# Designing a minibinder for a Capsella rubella F-box associated protein

The target is an F-box associated domain-containing protein from Capsella rubella.

Target sequence: MEGVNSEKRNGKVRCSFGYDPLGEQFKVLRITWLRKGTQEWLGEYHVLTLGTGNLSWRKIQCRILHYPLEDNGICINGVLYYPARLSTGKHTMVCFDVRSEKFFIANID

Starting binder sequence: MDEIDRLFAEFDEQLERAERTKDPKERERAIDQLAQQALKEFKKLRKKMKKKGGSKEERRYLLQKFTEFFQSILRVIVKSEDDDDDDDN

Structure prediction before any mutation:
Amino acid sequence: MEGVNSEKRNGKVRCSFGYDPLGEQFKVLRITWLRKGTQEWLGEYHVLTLGTGNLSWRKIQCRILHYPLEDNGICINGVLYYPARLSTGKHTMVCFDVRSEKFFIANID
Amino acid sequence: MDEIDRLFAEFDEQLERAERTKDPKERERAIDQLAQQALKEFKKLRKKMKKKGGSKEERRYLLQKFTEFFQSILRVIVKSEDDDDDDDN
């Protein structure tokens, strides 16, 4: 199942909900990736902040190209945790700080 | 209890109406207004609960109910984006 054409149209999308208890805001982290060519993936990272009067996705930077393995990570005290695959093929746990919107790798291996 | 149930029944009804709105811009605006209203209500209820000394379970339940509703909003947003993109041109 190559999926090159359909992945462009139906590219894989993973969403996770986060709550920032300090800012009292709900945010959605959306990670999309599309297969381009046989082994190339284009990843985009967007955040939606609900209830701010501007319902639009904001593209954010992530220096660690990764793709969540499943929807709906676990949010604990303002940090969203989800398993992900890195561009190297390694699986790891990624952390997303909901307030600062920055990504970190958890050292669980 | 009845107040929370009534609140979310109203929220769900408003979300259904927004979902049926054909114009993408009007639909987006309606969803945004609903999200703003829901967030405002969430903050009001949390503040009220702090004054009453609400339990940890009550605070978690409130967060759970609002999280579930915001997830419903997201489903509508994603469905609308798919419908708009799936039109053959």

All structures and binding changes described here are computed predictions, not laboratory measurements.

## Trial 1. What does Thr67→Ser do in the binder's third helix?

It is predicted to boost binding greatly, and the variant becomes the parent sequence. Threonine only grazes the target's Phe26, while serine lightly touches both Phe26 and Phe17. So small a contact change hardly explains so large a gain. Removing threonine's branching methyl group may let the helix settle more comfortably against these aromatic rings.

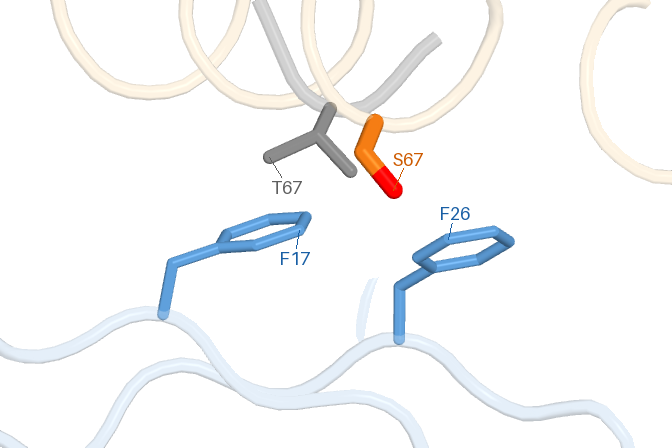
Thr67→Ser beside target Phe17 and Phe26, with the old side chain gray, the new one orange and target residues blue, as in all the close-ups. Dashes in these pictures mark polar contacts in a single prediction; only those that persist from model to model count as bonds in the text.

## Trial 2. How does the binder respond to Gln36→Ala?

Predicted affinity is lower, so the parent sequence stays. From helix 2, glutamine lies against Gly51 and Gly53 in a target loop, whereas alanine reaches only Gly51. The binder's Asp32 gains a hydrogen bond to the backbone of target Asn54, apparently without making up the loss. Glycines leave the loop's backbone exposed, and glutamine may cover it better than a methyl group can.

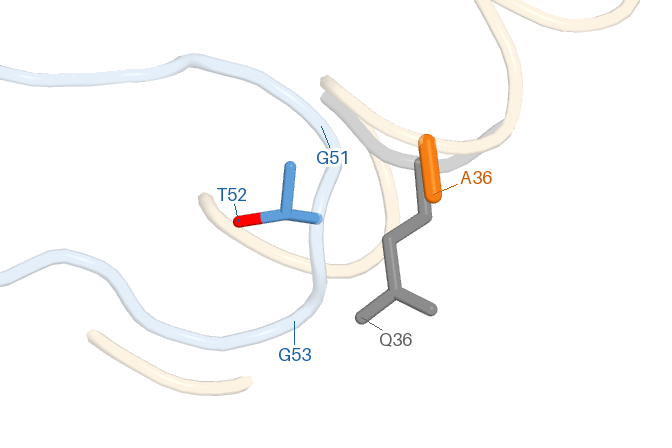
Gln36→Ala with target Gly51, Thr52 and Gly53.

## Trial 3. What follows from Gln36→Asn/Lys43→Met/Glu81→Ile?

Computed binding goes down sharply, and the set is discarded. The variant has no reliable placement on the target, so only the old contacts offer clues. Gln36 covers the target's glycines, Lys43 rests against its Glu24, and Glu81 forms a salt bridge with its Arg30 and a hydrogen bond to its Trp57. Isoleucine can make neither of those polar bonds, though any of the three substitutions could contribute to the loss.

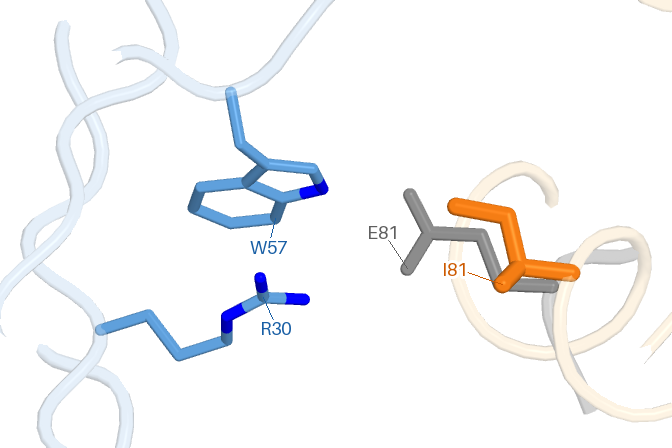
Glu81→Ile, overlaid on the parent's pose, with target Arg30 and Trp57.

## Trial 4. What is the effect of Phe42→Val?

This substitution is predicted to diminish binding severely and is not kept. In the parent sequence, Phe42 projects from helix 2 onto the target's Tyr19 and Phe26. With valine, the complex can no longer be modelled with confidence. Valine is also hydrophobic, so the likely lesson is that this patch needs the reach and flat face of a ring as well.

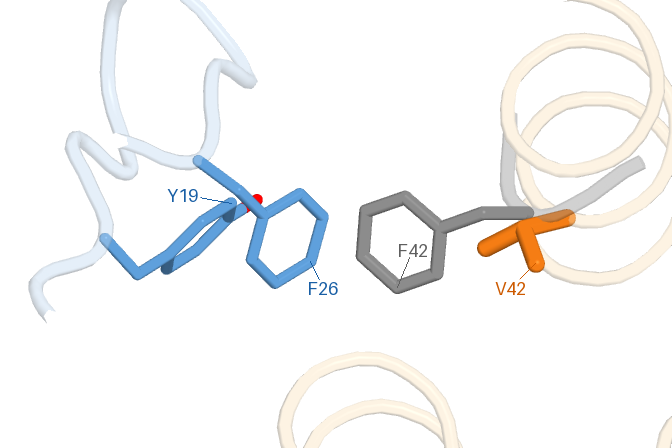
Phe42→Val, overlaid on the parent's pose, with target Tyr19 and Phe26.

## Trial 5. How does Gln71→Met fare?

Predicted affinity decreases, and glutamine stays. Both side chains lean from helix 3 onto the target's Phe17, so the contacts do not explain the difference. Methionine often pairs well with aromatic rings, but this position may prefer a chain with a polar tip.

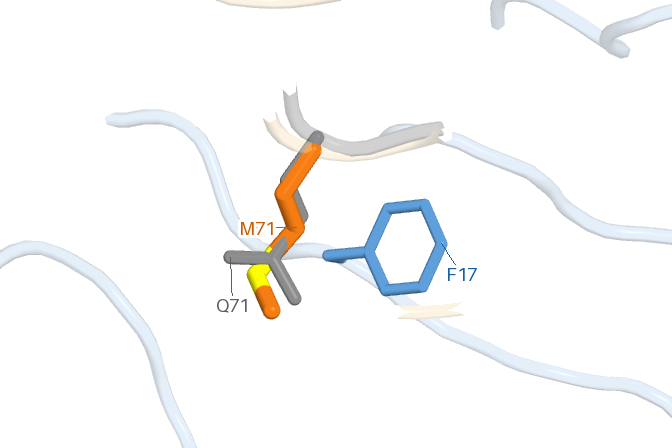
Gln71→Met with target Phe17.

## Trial 6. What happens with Asp32→Ala?

Computed binding goes up, and the substitution joins the parent sequence. Aspartate, in helix 2, hydrogen-bonds to the backbone of target Gly53 and contacts Gly53 and Leu55. Alanine gives up that bond and nestles against Asn54 and Leu55. A small, uncharged group probably fits this loop better, since it avoids partly burying a charge beside leucine. Alanine also favors helix formation.

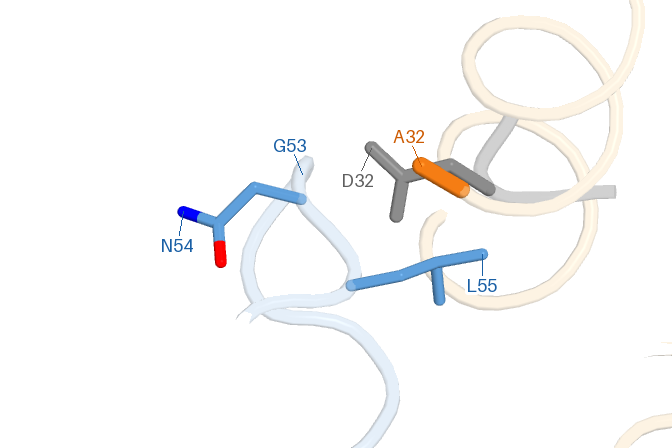
Asp32→Ala with target Gly53, Asn54 and Leu55.

## Trial 7. What comes of Lys43→Arg/Gly54→Ala/Gln71→Lys?

Predicted affinity increases, and all three substitutions are carried forward. Where Lys43 only brushes the target's Glu24, arginine lies against it and hydrogen-bonds to the backbone of Gly23 and Glu24. Arginine's broad tip, with several hydrogen-bond donors, suits exposed backbone oxygens.

Binder position 54 sits in a loop and has no lasting target contact as either residue, while Lys71 keeps glutamine's contact with target Phe17. Arg43 shows the clearest structural change, but the gain can be credited only to the group.

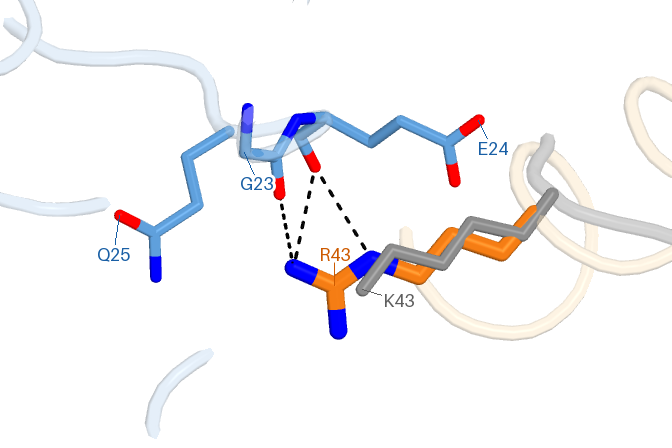
Lys43→Arg with target Gly23, Glu24 and Gln25.

## Trial 8. Where does Gln36→Asn/Ser67→Trp/Lys71→Ser lead?

Predicted affinity is much lower, leaving the parent sequence unchanged. No dependable binding arrangement emerges. In the parent, Gln36 contacts target Gly51, and both Ser67 and Lys71 sit against target Phe17. Tryptophan may crowd a space that serine fits, while the shorter residues at 36 and 71 may fall short of their partners. These effects cannot be separated here.

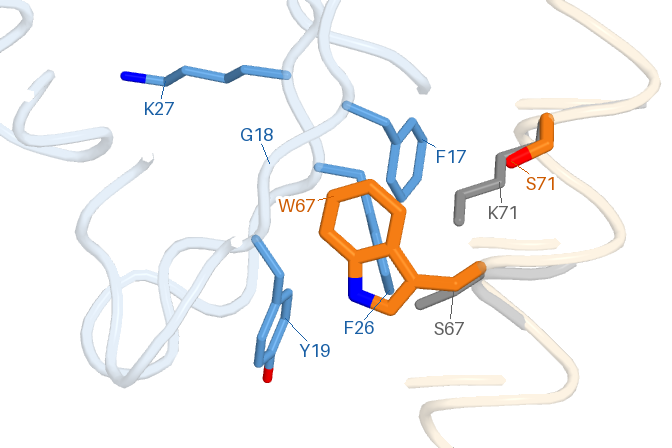
Ser67→Trp and Lys71→Ser, overlaid on the parent's pose, with target Phe17, Tyr19, Phe26 and their neighbors.

## Trial 9. What does Ala35→Thr/Gln36→Ala/Met49→Leu bring?

The combination is predicted to diminish binding and is set aside. All three positions lie in helix 2. Ala35 just skims target Gly51, whereas threonine presses on Leu50. Position 36 still contacts Gly51, and position 49 makes no persistent target contact before or after. Gln36→Ala is unfavorable alone in trial 2 and may contribute again, although the parent sequence has since changed.

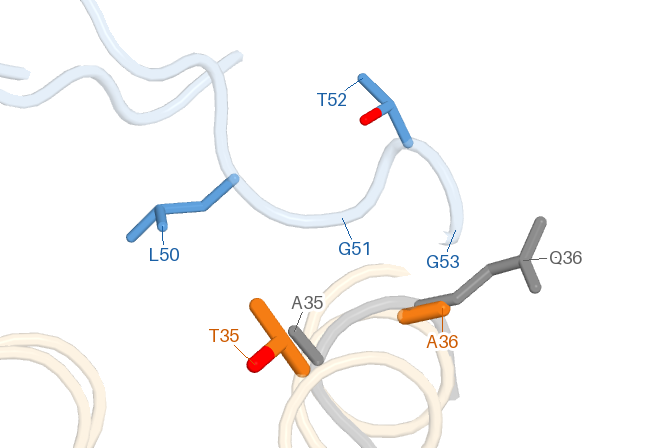
Ala35→Thr and Gln36→Ala with the target loop from Leu50 to Gly53.

## Trial 10. How does Glu28→His compare with the parent sequence?

Computed binding is essentially unchanged, so glutamate is retained. Both residues, in helix 2, contact target Leu55, and histidine adds a hydrogen bond to the backbone of Asn54. Elsewhere, the binder's Leu74 gains contact with target Trp57, while its Ala32 loses contact with Asn54. These shifts may offset one another, and position 28 does not seem to depend on a negative charge.

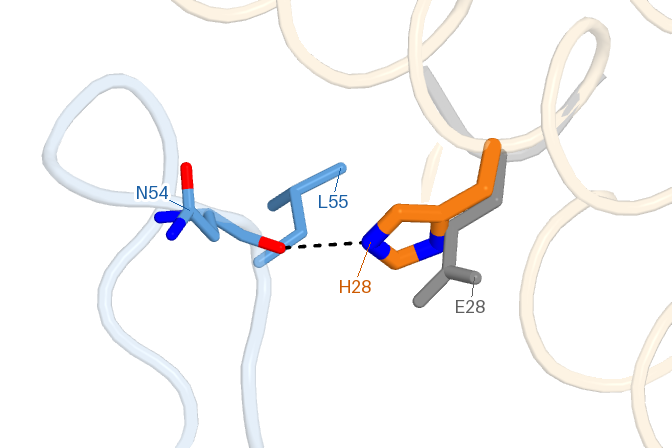
Glu28→His with target Asn54 and Leu55.

## Trial 11. What results from Gln36→Arg/Phe42→Trp/Asn89→His?

Predicted affinity decreases, and none of the three is adopted. Arg36 keeps the contact with target Gly51 and adds a hydrogen bond to the Gly53 backbone. Trp42 stays against target Tyr19 and Phe26 and also hydrogen-bonds to Tyr19. At the binder's tail, His89 faintly touches target Lys8, where asparagine has no regular partner.

Meanwhile, the binder's Glu28 loses its contact with target Leu55. The bulkier residues may shift helix 2, which would help explain why extra hydrogen bonds bring no predicted benefit.

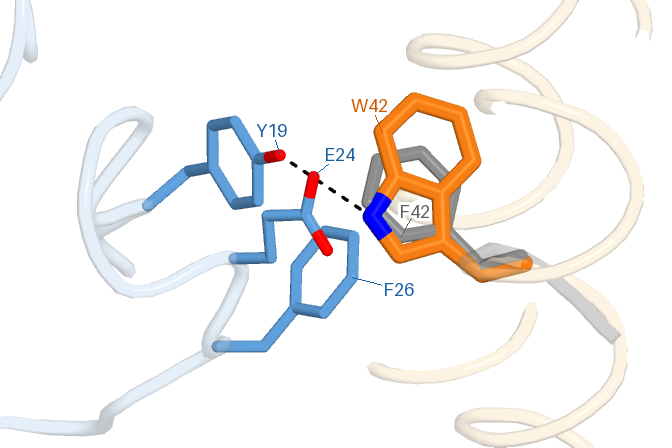
Phe42→Trp with target Tyr19, Glu24 and Phe26.

## Trial 12. What does Ala35→Gln/Phe42→Arg/Arg46→Lys do?

Computed binding goes down steeply, and the parent sequence stands. The variant's position on the target is uncertain. Arginine replaces the ring that rests on target Tyr19 and Phe26 with a charged chain, and glutamine adds bulk near Gly51. Lysine keeps the charge of Arg46 but may not reproduce its salt bridge with target Glu24. Given trial 4, losing the ring is a plausible cause, though it is not isolated here.

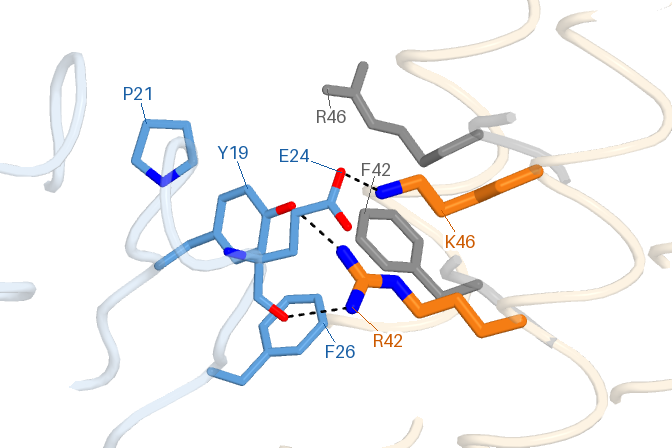
Phe42→Arg and Arg46→Lys with target Tyr19, Pro21, Glu24 and Phe26.

## Trial 13. How does Ala35→Thr perform alone?

Predicted affinity is lower, so alanine remains. As in trial 9, a light touch on target Gly51 gives way to firmer contact with Leu50, and this time the loss belongs to threonine alone. Its branched side chain may crowd the target loop or suit the helix less well.

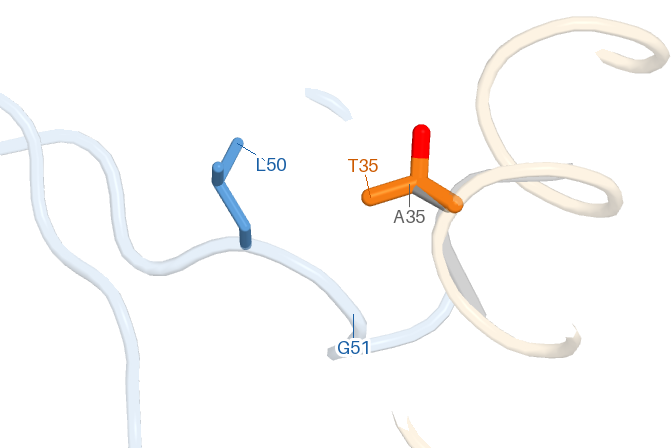
Ala35→Thr with target Leu50 and Gly51.

## Trial 14. What is the outcome of Ala32→Met/Phe42→Asn/Arg46→Lys?

The set is predicted to diminish binding greatly and is dropped. With no trustworthy model of the complex, the explanation rests on the parent. Ala32 fits against target Gly53, Asn54 and Leu55, where methionine may be too long. Asparagine cannot cover target Tyr19 and Phe26 as Phe42 does, and lysine may alter the salt bridge to Glu24. The share of each is unknown.

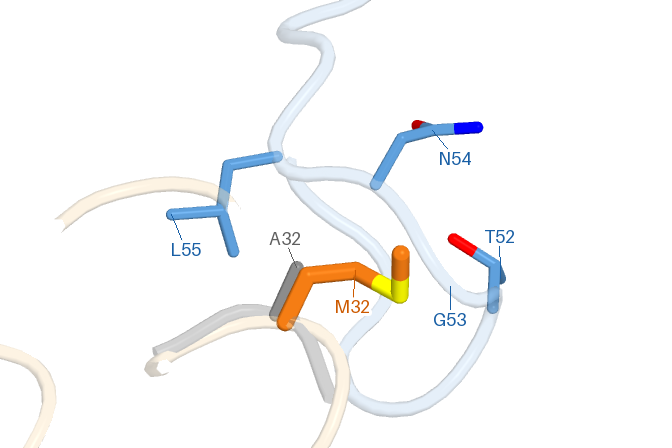
Ala32→Met, overlaid on the parent's pose, with the target loop from Thr52 to Leu55.

## Trial 15. How does helix 3 respond to Ser67→Trp/Ile73→Val/Ile77→Tyr?

Predicted affinity decreases markedly, and the parent sequence is kept. The variant finds no convincing position on the target. In the parent, Ser67 meets target Phe17, Ile73 grazes Leu50, and Ile77 rests on Leu55. Two large rings may overfill this face of the helix. Trp67 also appears in trial 8, consistent with limited room there, but it is never tested alone.

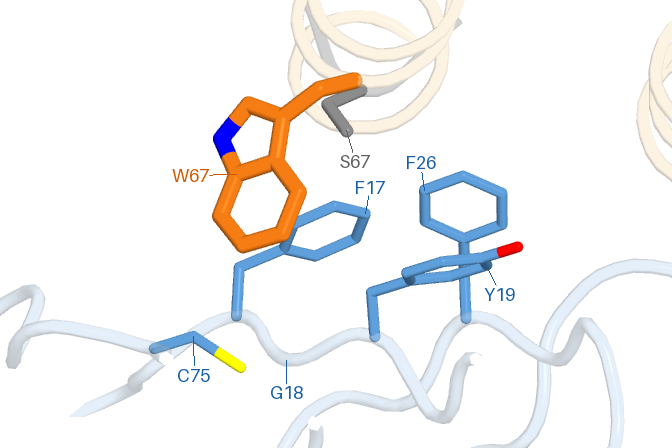
Ser67→Trp with target Phe17, Gly18, Tyr19, Phe26 and Cys75.

## Trial 16. What happens with Arg46→Phe/Phe66→Val/Ile73→Leu?

Computed binding goes down substantially, and these substitutions are not retained. The modelled placement is again unreliable. Phenylalanine cannot form the salt bridge that Arg46 makes with target Glu24. Phe66 and Ile73 make only glancing contact with target Phe26 and Leu50, respectively, but may support the binder's own fold. Either the lost charge pair or disturbed packing could be responsible.

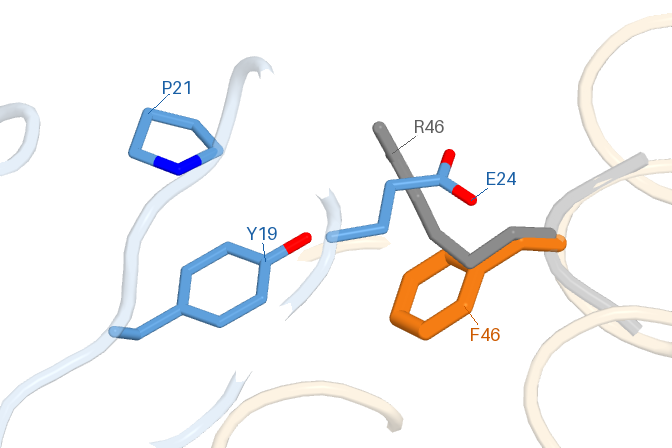
Arg46→Phe, overlaid on the parent's pose, with target Tyr19, Pro21 and Glu24.

## What this target wants from a binder

The best design comes from trial 7 and carries Asp32→Ala/Lys43→Arg/Gly54→Ala/Thr67→Ser/Gln71→Lys. Its interface is modelled with confidence, and its predicted affinity is much higher than that of the starting binder.

Final binder sequence: MDEIDRLFAEFDEQLERAERTKDPKERERAIAQLAQQALKEFRKLRKKMKKKGASKEERRYLLQKFSEFFKSILRVIVKSEDDDDDDDN

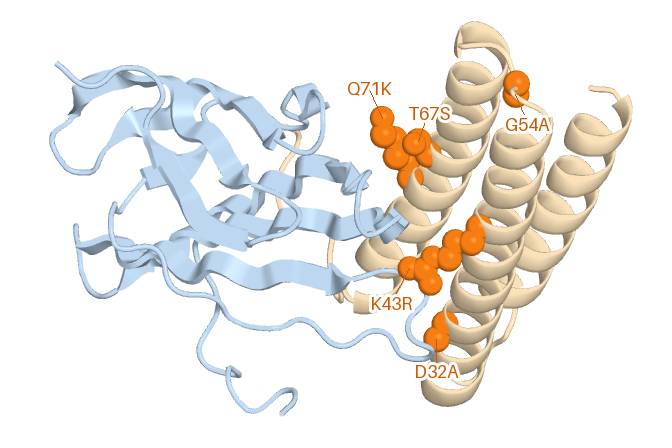
The final complex, with the target pale blue, the binder pale orange and side chains that differ from the start shown as orange spheres.

The predictions favor hydrophobic coverage of the target's Phe17, Tyr19 and Phe26, supplied by the binder's Leu39, Phe42, Leu63 and Phe70. The best evidence is for Phe42: every variant lacking a ring there loses much of its predicted affinity. Binder Leu74 on target Val28, and Ile31 and Ile77 on Leu55, extend this surface, although none is tested alone.

Small side chains are favored at close approaches: serine at binder position 67 near the target's aromatic rings, and alanine at 32 and 35 against its Leu50 to Leu55 loop. Position 36 does best with glutamine among the residues tried, and position 71 appears to suit a long chain with a polar tip.

The best model also has complementary charges, with binder Arg43 and Arg46 at target Glu24, and Glu81 at target Arg30 and Trp57. Support for these comes from the modelled contacts and from combined substitutions only.

The predictions argue against shrinking Phe42, placing threonine at 35 or 67, and using aspartate at 32, alanine at 36 or methionine at 71. More tentatively, they discourage bulk at 67 and removal of the salt bridges. An added hydrogen bond or contact does not by itself raise predicted affinity, and the fit of the side chain seems to matter more.